Interviewer: A tyrosine on a helix of our target, an acetyltransferase from Bacillota, sits amid a cluster of nanobody side chains.

The target sequence is: MQLKPYEDKYKNQVIALILYLQNYDNKVDLSLEEQPDMNAIPRYYFETGGNFWIVVNDEDLVVGTIGFLVKGKTGVLKKFFVHPDYRGRDKGVSTPLYDKLIETAKEKELDAIVLDTPANCHAAHRFYEKKGFVRIEKDDLPVQYDYPDRDSLLFLLEL

The starting nanobody is: EVQLVESGGGLVRAGGSLRLSCAASLRISDDSNDVVGWFRQDPGKEREFVAAIIVVSGLTSYPDSVKGRFTISKDNARNAVYLQMNNLKPEDTAVYYCAVFKLEEGSGKIPQYWGQGTQVTVSS

Co-folded model of the target and the binder:
Amino acid sequence: MQLKPYEDKYKNQVIALILYLQNYDNKVDLSLEEQPDMNAIPRYYFETGGNFWIVVNDEDLVVGTIGFLVKGKTGVLKKFFVHPDYRGRDKGVSTPLYDKLIETAKEKELDAIVLDTPANCHAAHRFYEKKGFVRIEKDDLPVQYDYPDRDSLLFLLEL
Amino acid sequence: EVQLVESGGGLVRAGGSLRLSCAASLRISDDSNDVVGWFRQDPGKEREFVAAIIVVSGLTSYPDSVKGRFTISKDNARNAVYLQMNNLKPEDTAVYYCAVFKLEEGSGKIPQYWGQGTQVTVSS
């Protein structure tokens, strides 16, 4: 397993993994057209002061992703997806991805991390709550950002 | 438009094996963002997910009910996807469908193309 920044050679693998998990694992109907950031990850994540990390297995296949946007003093966690066979603390995919985002946010001296997640993604809710995120309402968001709203819940972590 | 034809169904005793094939009318290539899946359906129920393959990576996914017994694979040269079913049980009896999900296409709804299905019957 290797955690590294996204590179365009992985573009099709990243798009396919995320859309597959969104639509068939999470059962949230999302198209690529609704998510233009996935088709231009360098522009949306790197050129704006953020990052996008991946984990590849020993066959150089993308098995996990996490996106990080920076808006003022607030970070936005986006596109956190892990293939089902690579989930769990002992798999070394989810925790390294999450920790990399948090470490980077602290190095940039950000005040908070926010995220949106569909209401039906109960495992994701439990993960974020265990990490100290608290549910907030839309009016409580410290920054505005685009997300496909599919009955989405908002969470905030103060740093 | 994708046309899909399933084959390989039939009657088999419990503990036996079958290999289903799904032939596609359009090329399924390694640089495609498509997902190919197998689903099954009992009369009066919704289709149940059985197996999927992410074409670009070859990564596969299975529910616990078939994991370790069923294997999905692709053959780019034959433009086909297979489902190897081992250690079959009577509860595996169903009509099996191949489907292609065109993840890069569509607006709000991802286009889905389904075959006509092939019957699998597992006798005790």
């Amino acid at each position: 397993m290797q955690l590294k920044p996204y590179e365009d050679k992985y573009k099709n693998q990243v798009i396919a993994l995320i859309l597959y998990l969104q639509n068939y694992d999470n059962k949230v109907d999302l198209s690529l057209e609704e998510q233009p950031d996935m088709n231009a990850i360098p522009r949306y994540y790197f050129e704006t002061g953020g990052n996008f990390w991946i984990v590849v297995n020993d066959e150089d296949l993308v098995v996990g992703t996490i996106g990080f946007l920076v808006k003022g003093k607030t970070g936005v966690l986006k596109k956190f997806f892990v293939h089902p066979d690579y989930r769990g603390r002992d798999k070394g995919v989810s925790t390294p991805l999450y920790d990399k985002l948090i470490e980077t946010a602290k190095e940039k001296e950000l005040d908070a991390i926010v995220l949106d997640t569909p209401a039906n993604c109960h495992a994701a809710h439990r993960f974020y709550e265990k990490k100290g995120f608290v549910r907030i309402e839309k009016d409580d968001l410290p920054v505005q950002y685009d997300y496909p709203d599919r009955d989405s819940l908002l969470f905030l972590l103060e740093l | 438009e994708v046309q899909l034809v399933e084959s390989g169904g039939g009657l088999v005793r419990a503990g036996g094996s079958l290999r289903l094939s799904c032939a596609a009318s359009l090329r399924i290539s390694d640089d495609s963002n498509d997902v190919v899946g197998w689903f099954r359906q009992d009369p009066g129920k919704e289709r149940e997910f059985v197996a999927a393959i992410i074409v670009v990576s070859g990564l596969t996914s299975y529910p616990d009910s078939v994991k370790g017994r069923f294997t999905i694979s692709k053959d780019n040269a034959r433009n086909a996807v297979y489902l190897q079913m081992n250690n079959l049980k009577p509860e595996d009896t169903a009509v099996y469908y191949c489907a292609v999900f065109k993840l890069e296409e569509g607006s709000g709804k991802i286009p889905q193309y389904w075959g006509q299905g092939t019957q699998v019957t597992v006798s005790s």

How do they meet?

Designer: That is the target's Tyr20, numbering sequentially along each chain rather than by an antibody scheme. The binder's Val35, Ala52, Ile54 and Ser61 surround it, and all three binding loops, CDR1 to CDR3, touch the site. Every structure and outcome here is computed, and none has been measured.

Interviewer: The first candidate has glycine in place of Ser57, tyrosine in place of Leu59 and tryptophan in place of Leu103. What happens?

Designer: The modelled interface deteriorates sharply. The original residues rest against the target's Gln13, His83 and Leu19, respectively. The mutant has no reliable placement, so contacts cannot explain the loss.

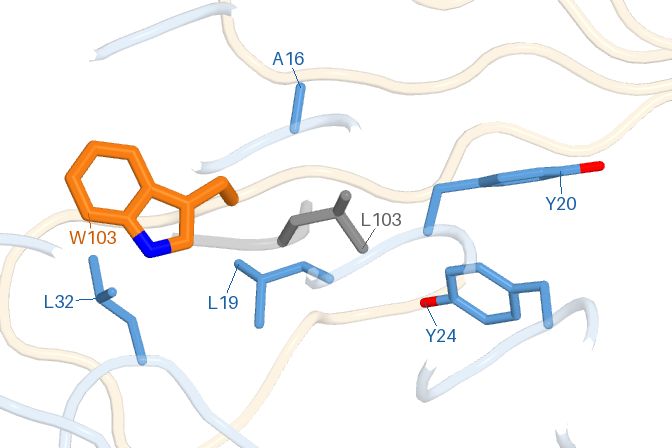
Tryptophan in place of Leu103, with the old side chain gray, the new one orange, and target residues including Leu19 and Tyr20 blue. In every panel, a dashed line is a polar contact in that particular model; only those that persist from model to model count as bonds in the text.

Interviewer: What about leucine in place of Val35, serine in place of Val56 and lysine in place of Thr60?

Designer: That comes out behind the starting design in the prediction. Originally, Val35 touches target Tyr20, Val56 meets target Asn12 and Gln13, and Thr60's backbone hydrogen-bonds to target His83. Where their replacements sit is uncertain.

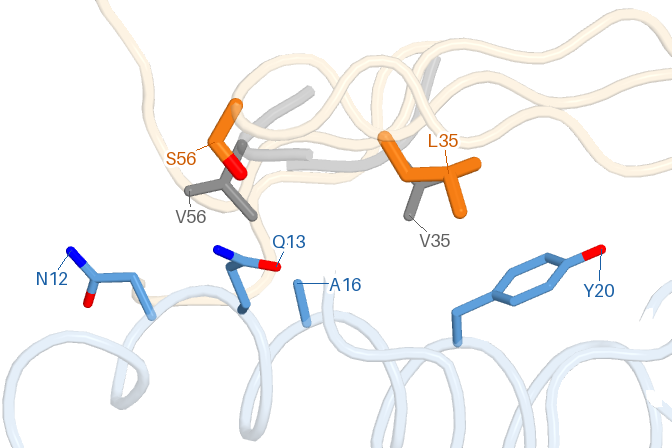
Serine in place of Val56 and leucine in place of Val35, with target Asn12, Gln13 and Tyr20.

Interviewer: And glutamate in place of Val56, aspartate in place of Glu104 and phenylalanine in place of Ile110?

Designer: The prediction puts it far behind. Besides changing Val56, it alters CDR3 residues that lie against target Leu32 and graze target Tyr24. No dependable arrangement emerges to show which mutation matters.

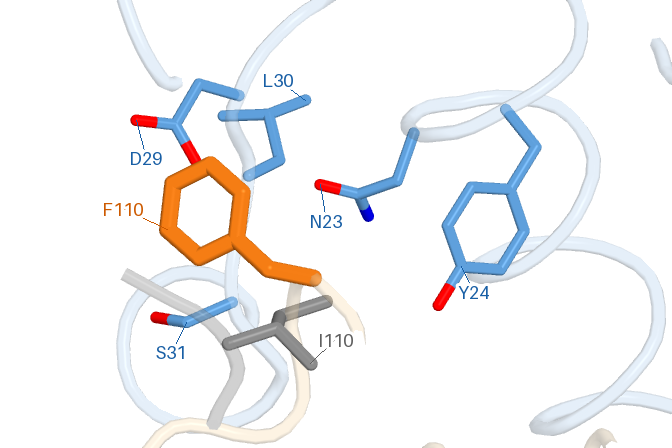
Phenylalanine in place of Ile110, with target Asn23, Tyr24 and Asp29.

Interviewer: Suppose we have asparagine in place of Ser57, serine in place of Gly108 and valine in place of Ile110.

Designer: The modelled interface deteriorates. Position 57 gives up its packing against target Gln13 and only brushes Leu17 and His83. The CDR3 positions lose their faint contacts with target Ser31 and Tyr24, and binder Ser61 loses its hydrogen bond to Tyr20.

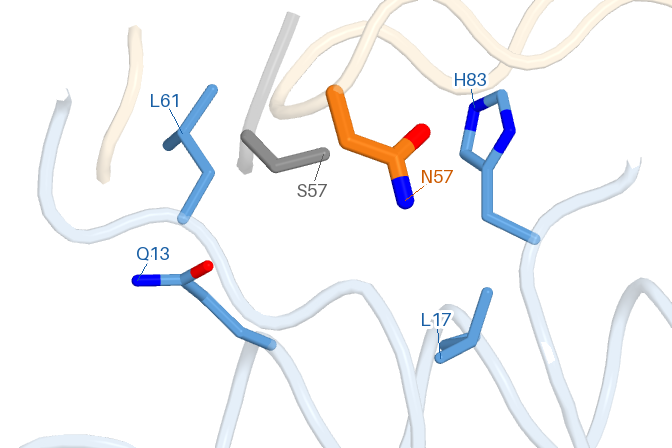
Asparagine in place of Ser57, with target Gln13, Leu17 and His83.

Interviewer: How do glutamate in place of Asn33 and tyrosine in place of Gly108 fare?

Designer: They come out far behind in the prediction, with no trustworthy placement. Asn33 nestles against the target's Asn12, Ile15 and Ala16. A longer, charged side chain may suit that partly nonpolar patch poorly, but replacing a flexible glycine could also contribute.

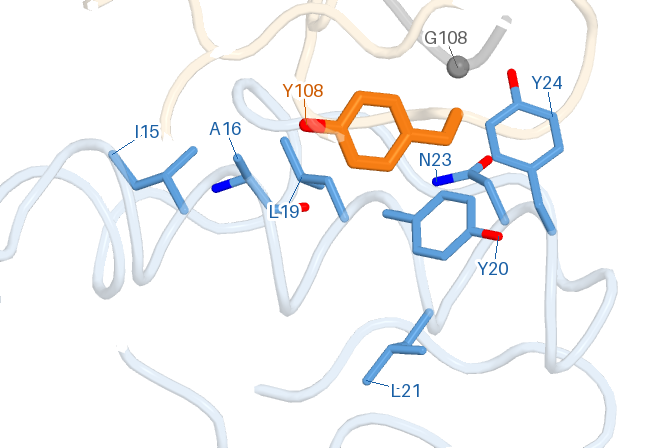
Tyrosine in place of Gly108, overlaid on the earlier pose, with target Leu19, Tyr20 and Tyr24.

Interviewer: What of phenylalanine in place of Ile54, histidine in place of Leu59 and phenylalanine in place of Ser61?

Designer: Here the modelled interface deteriorates. Ile54 originally contacts target Leu17 and Tyr20, and Leu59 contacts target His83. Phenylalanine lacks the hydroxyl that Ser61 offers Tyr20, though the new geometry is too uncertain to establish a cause.

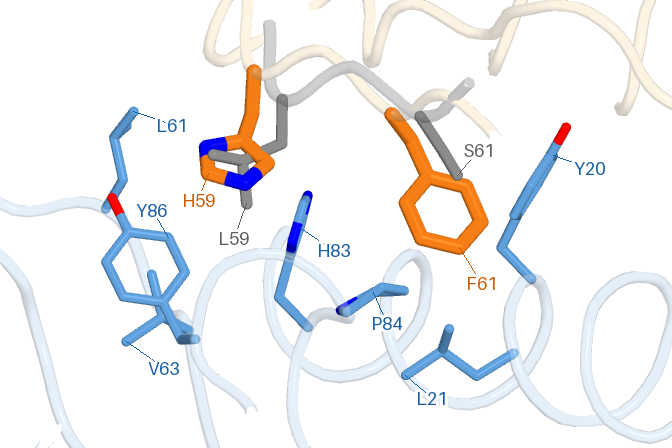
Histidine in place of Leu59 and phenylalanine in place of Ser61, with target Tyr20, His83 and Pro84.

Interviewer: Take tyrosine in place of both Val56 and Ser57.

Designer: That candidate comes out behind in the prediction. Tyr56 lies against target Gln13 and Leu61, while Tyr57 adds hydrogen bonds to Gln13 and the backbone of target Val62. However, binder Thr60 loses its bond to His83, and Ser61's side-chain bond to Tyr20 gives way to backbone bonds. The rings may gain their contacts by unsettling the rest of CDR2.

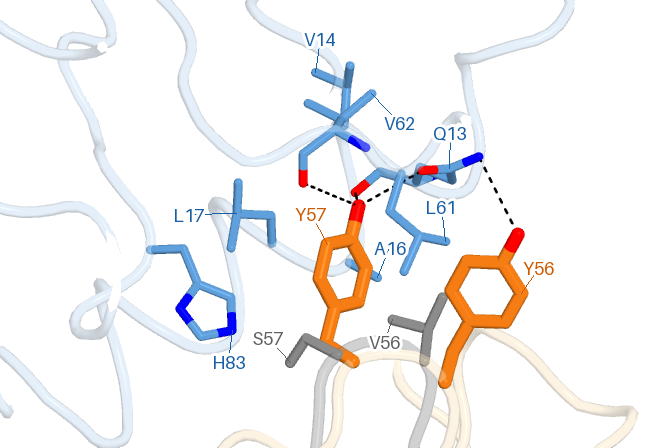
Tyrosine in place of Val56 and Ser57, with the old binder overlaid on the new pose, and target Gln13, Leu61 and Val62.

Interviewer: And lysine in place of Asp31, isoleucine in place of Ser57 and methionine in place of Gly106?

Designer: The modelled interface deteriorates greatly. Beforehand, Ser57 leans on target Gln13, Asp31 skims target Asn12, and Gly106 skims target Ser31 and Glu33. The mutant cannot be placed reliably, leaving the reason open.

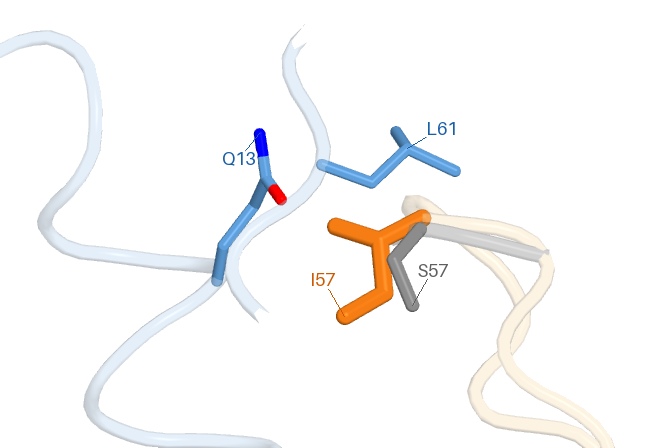
Isoleucine in place of Ser57, overlaid on the earlier pose, with target Gln13 and Leu61.

Interviewer: What does tyrosine in place of both Leu59 and Ser107 do?

Designer: It falls far behind in the prediction. Leu59's contact with target His83 and Ser107's glancing one with target Glu33 give way to an unresolved arrangement. Both candidates with Tyr59 fare badly, but neither isolates it.

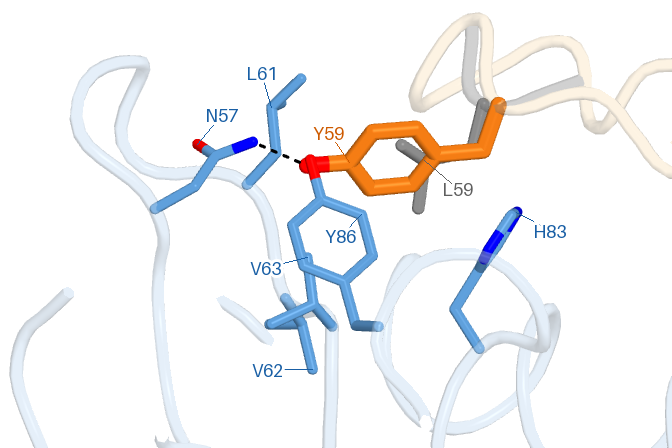
Tyrosine in place of Leu59, with target Leu61, Val63 and His83.

Interviewer: Consider tryptophan in place of Ala52 and leucine in place of Ser61.

Designer: The modelled interface deteriorates. Both still touch target Tyr20, with Trp52 also reaching target Tyr24 and the leucine reaching His83 and Pro84. But the serine's hydrogen bond goes, binder Val35 and Ile54 leave Tyr20, and Ile54 also leaves target Leu17. The added bulk plausibly displaces its neighbours.

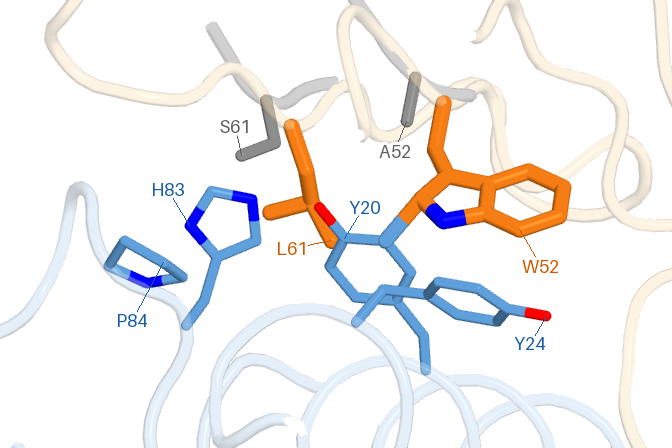
Leucine in place of Ser61 and tryptophan in place of Ala52, with target Tyr20, Tyr24, His83 and Pro84.

Interviewer: How about asparagine in place of Ser57 with tryptophan in place of Leu103?

Designer: This pair comes out behind in the prediction. Without a credible placement, I cannot say what becomes of the original contacts with target Gln13 and Leu19.

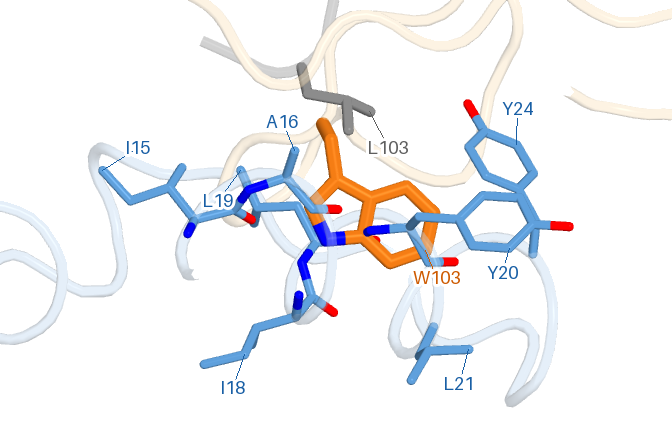
Tryptophan in place of Leu103, overlaid on the earlier pose, with target Ala16, Leu19 and Tyr20.

Interviewer: And serine in place of Asn33, tyrosine in place of Ser57 and aspartate in place of Ser107?

Designer: The modelled interface deteriorates, so the starting design remains the running best. Tyr57 again hydrogen-bonds to target Gln13 and Val62, but the binder shifts. Ser33 only grazes target Asn12 and Ala16, and Asp107 only brushes target Leu30 and Ser31. Despite new backbone bonds to Tyr20, binder Ala52, Ile54 and Val56 each lose packing.

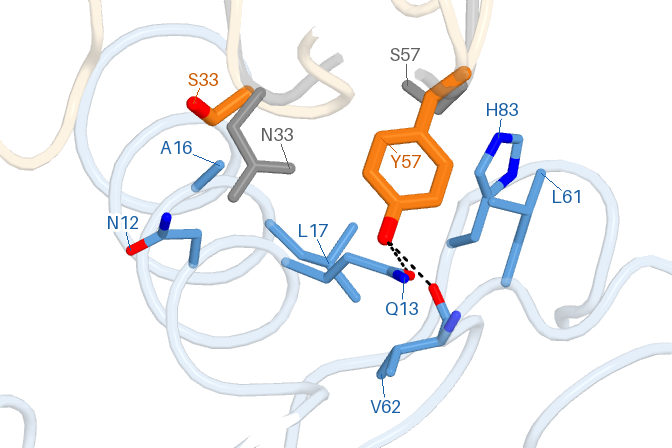
Tyrosine in place of Ser57 and serine in place of Asn33, with the old binder overlaid on the new pose, and target Asn12, Gln13 and Val62.

Interviewer: What about serine in place of Asn33 with phenylalanine in place of Leu103?

Designer: The modelled interface improves greatly, making this the running best. Ser33 keeps the contacts with target Asn12, Ile15 and Ala16. Where leucine meets only target Leu19, Phe103 spans Ala16, Leu19 and Tyr20. Binder Leu59 also gains target Leu61, while Ile54 loses Tyr20. A flat ring probably covers this nonpolar helix face better, although the two mutations share the credit.

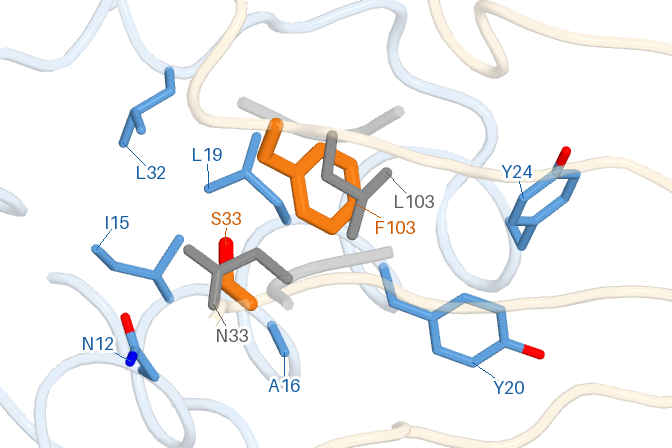
Phenylalanine in place of Leu103 and serine in place of Asn33, with target Asn12, Ala16, Leu19 and Tyr20.

Interviewer: On that background, what follows from phenylalanine in place of Ile54, leucine in place of Phe101 and arginine in place of Lys109?

Designer: It comes out ahead in the prediction, and all three carry forward. Phe54 keeps target Leu17 and regains Tyr20, though binder Val35 loses Tyr20. Leu101 preserves the contact with target Tyr24, and binder Asp31 gains a hydrogen bond to target Asn12.

Lys109 simply rests on target Asp29, whereas Arg109 lies along Asn23, Lys27, Val28 and Asp29. Its backbone hydrogen-bonds to target Asn23, Tyr24 and Asp29, and its side chain to the backbones of Asn23 and Lys27. Arginine's broad, donor-rich tip suits exposed carbonyls, which may contribute to the joint gain.

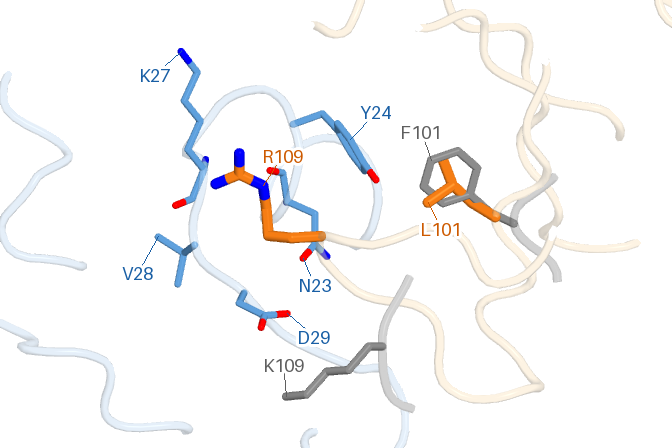
Arginine in place of Lys109 and leucine in place of Phe101, with the old binder overlaid on the new pose, and target Asn23, Tyr24, Lys27 and Asp29.

Interviewer: Then glutamine in place of Asp31, threonine in place of Ser57 and isoleucine in place of Phe103?

Designer: The prediction puts that far behind the running best. Gln31 bonds to target Asn12 through its own backbone, Thr57 keeps target Gln13 but drops Leu61, and Ile103 keeps target Ala16 and Leu19 but drops Tyr20. Binder Ser33 also loses its packing. Poorer coverage of the helix may outweigh the contacts that binder Val35 and Phe54 gain.

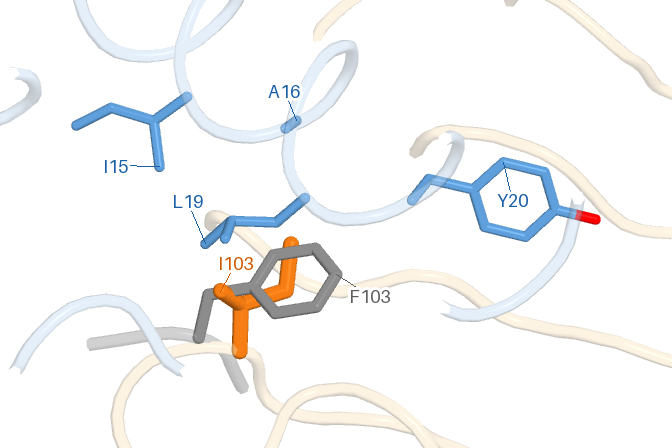
Isoleucine in place of Phe103, with target Ile15, Ala16, Leu19 and Tyr20.

Interviewer: And methionine in place of Ser57, valine in place of Ser107 and tryptophan in place of Arg109?

Designer: The modelled interface deteriorates sharply, and no clear placement survives. In the running best, Ser57 meets target Gln13 and Leu61, while Ser107 skims target Leu30 and Ser31. Tryptophan is unlikely to reproduce arginine's hydrogen bonds, but its effect is not isolated.

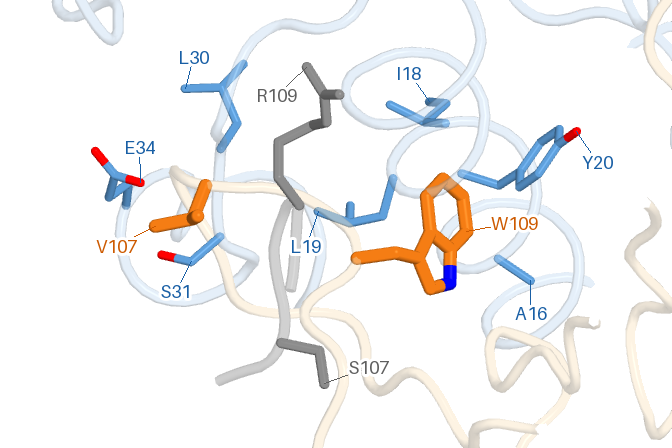
Tryptophan in place of Arg109 and valine in place of Ser107, overlaid on the earlier pose, with target Leu19, Tyr20, Leu30 and Ser31.

Interviewer: Which design leads overall?

Designer: The one carrying Ser33, Phe54, Leu101, Phe103 and Arg109, which comes out far ahead of the start with a confidently predicted interface.

Its sequence is: EVQLVESGGGLVRAGGSLRLSCAASLRISDDSSDVVGWFRQDPGKEREFVAAIFVVSGLTSYPDSVKGRFTISKDNARNAVYLQMNNLKPEDTAVYYCAVLKFEEGSGRIPQYWGQGTQVTVSS

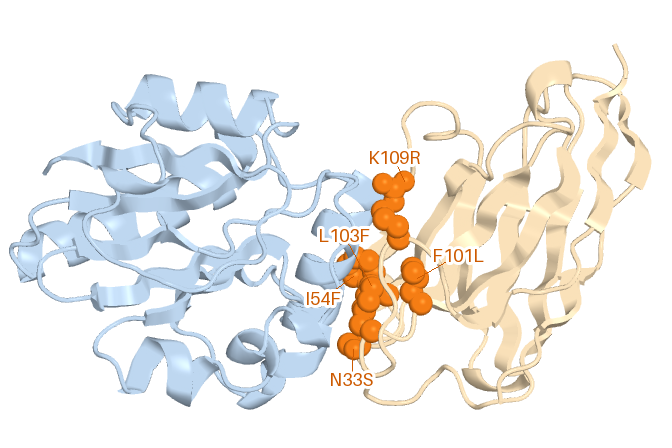
The whole final complex, with the target pale blue, the binder pale orange, and side chains that differ from the start as orange spheres.

Interviewer: So what does this target want from a binder?

Designer: The predictions favor nonpolar cover for the target's Ala16, Leu17, Leu19, Tyr20 and Tyr24, supplied by phenylalanines at binder positions 54 and 103, leucine at 101, and framework Phe39 and Phe49. They favor small residues at 33, 52 and 61, with Ser61 hydrogen-bonding to Tyr20. Polar contacts border that patch: binder Arg109 bonds to the target's backbone at Asn23 and Lys27, Asp31 to target Asn12, and Thr60's backbone to target His83, while framework Lys67 forms a salt bridge with target Asp85.

They disfavor candidates that add bulk at binder positions 52 and 61, replace Ser57 or Arg109, or put tryptophan or isoleucine at 103. Those mutations always come with others, so each caution is tentative. Overall, the predictions favor broader coverage of the helix around Tyr20 that leaves the existing CDR2 hydrogen bonds intact.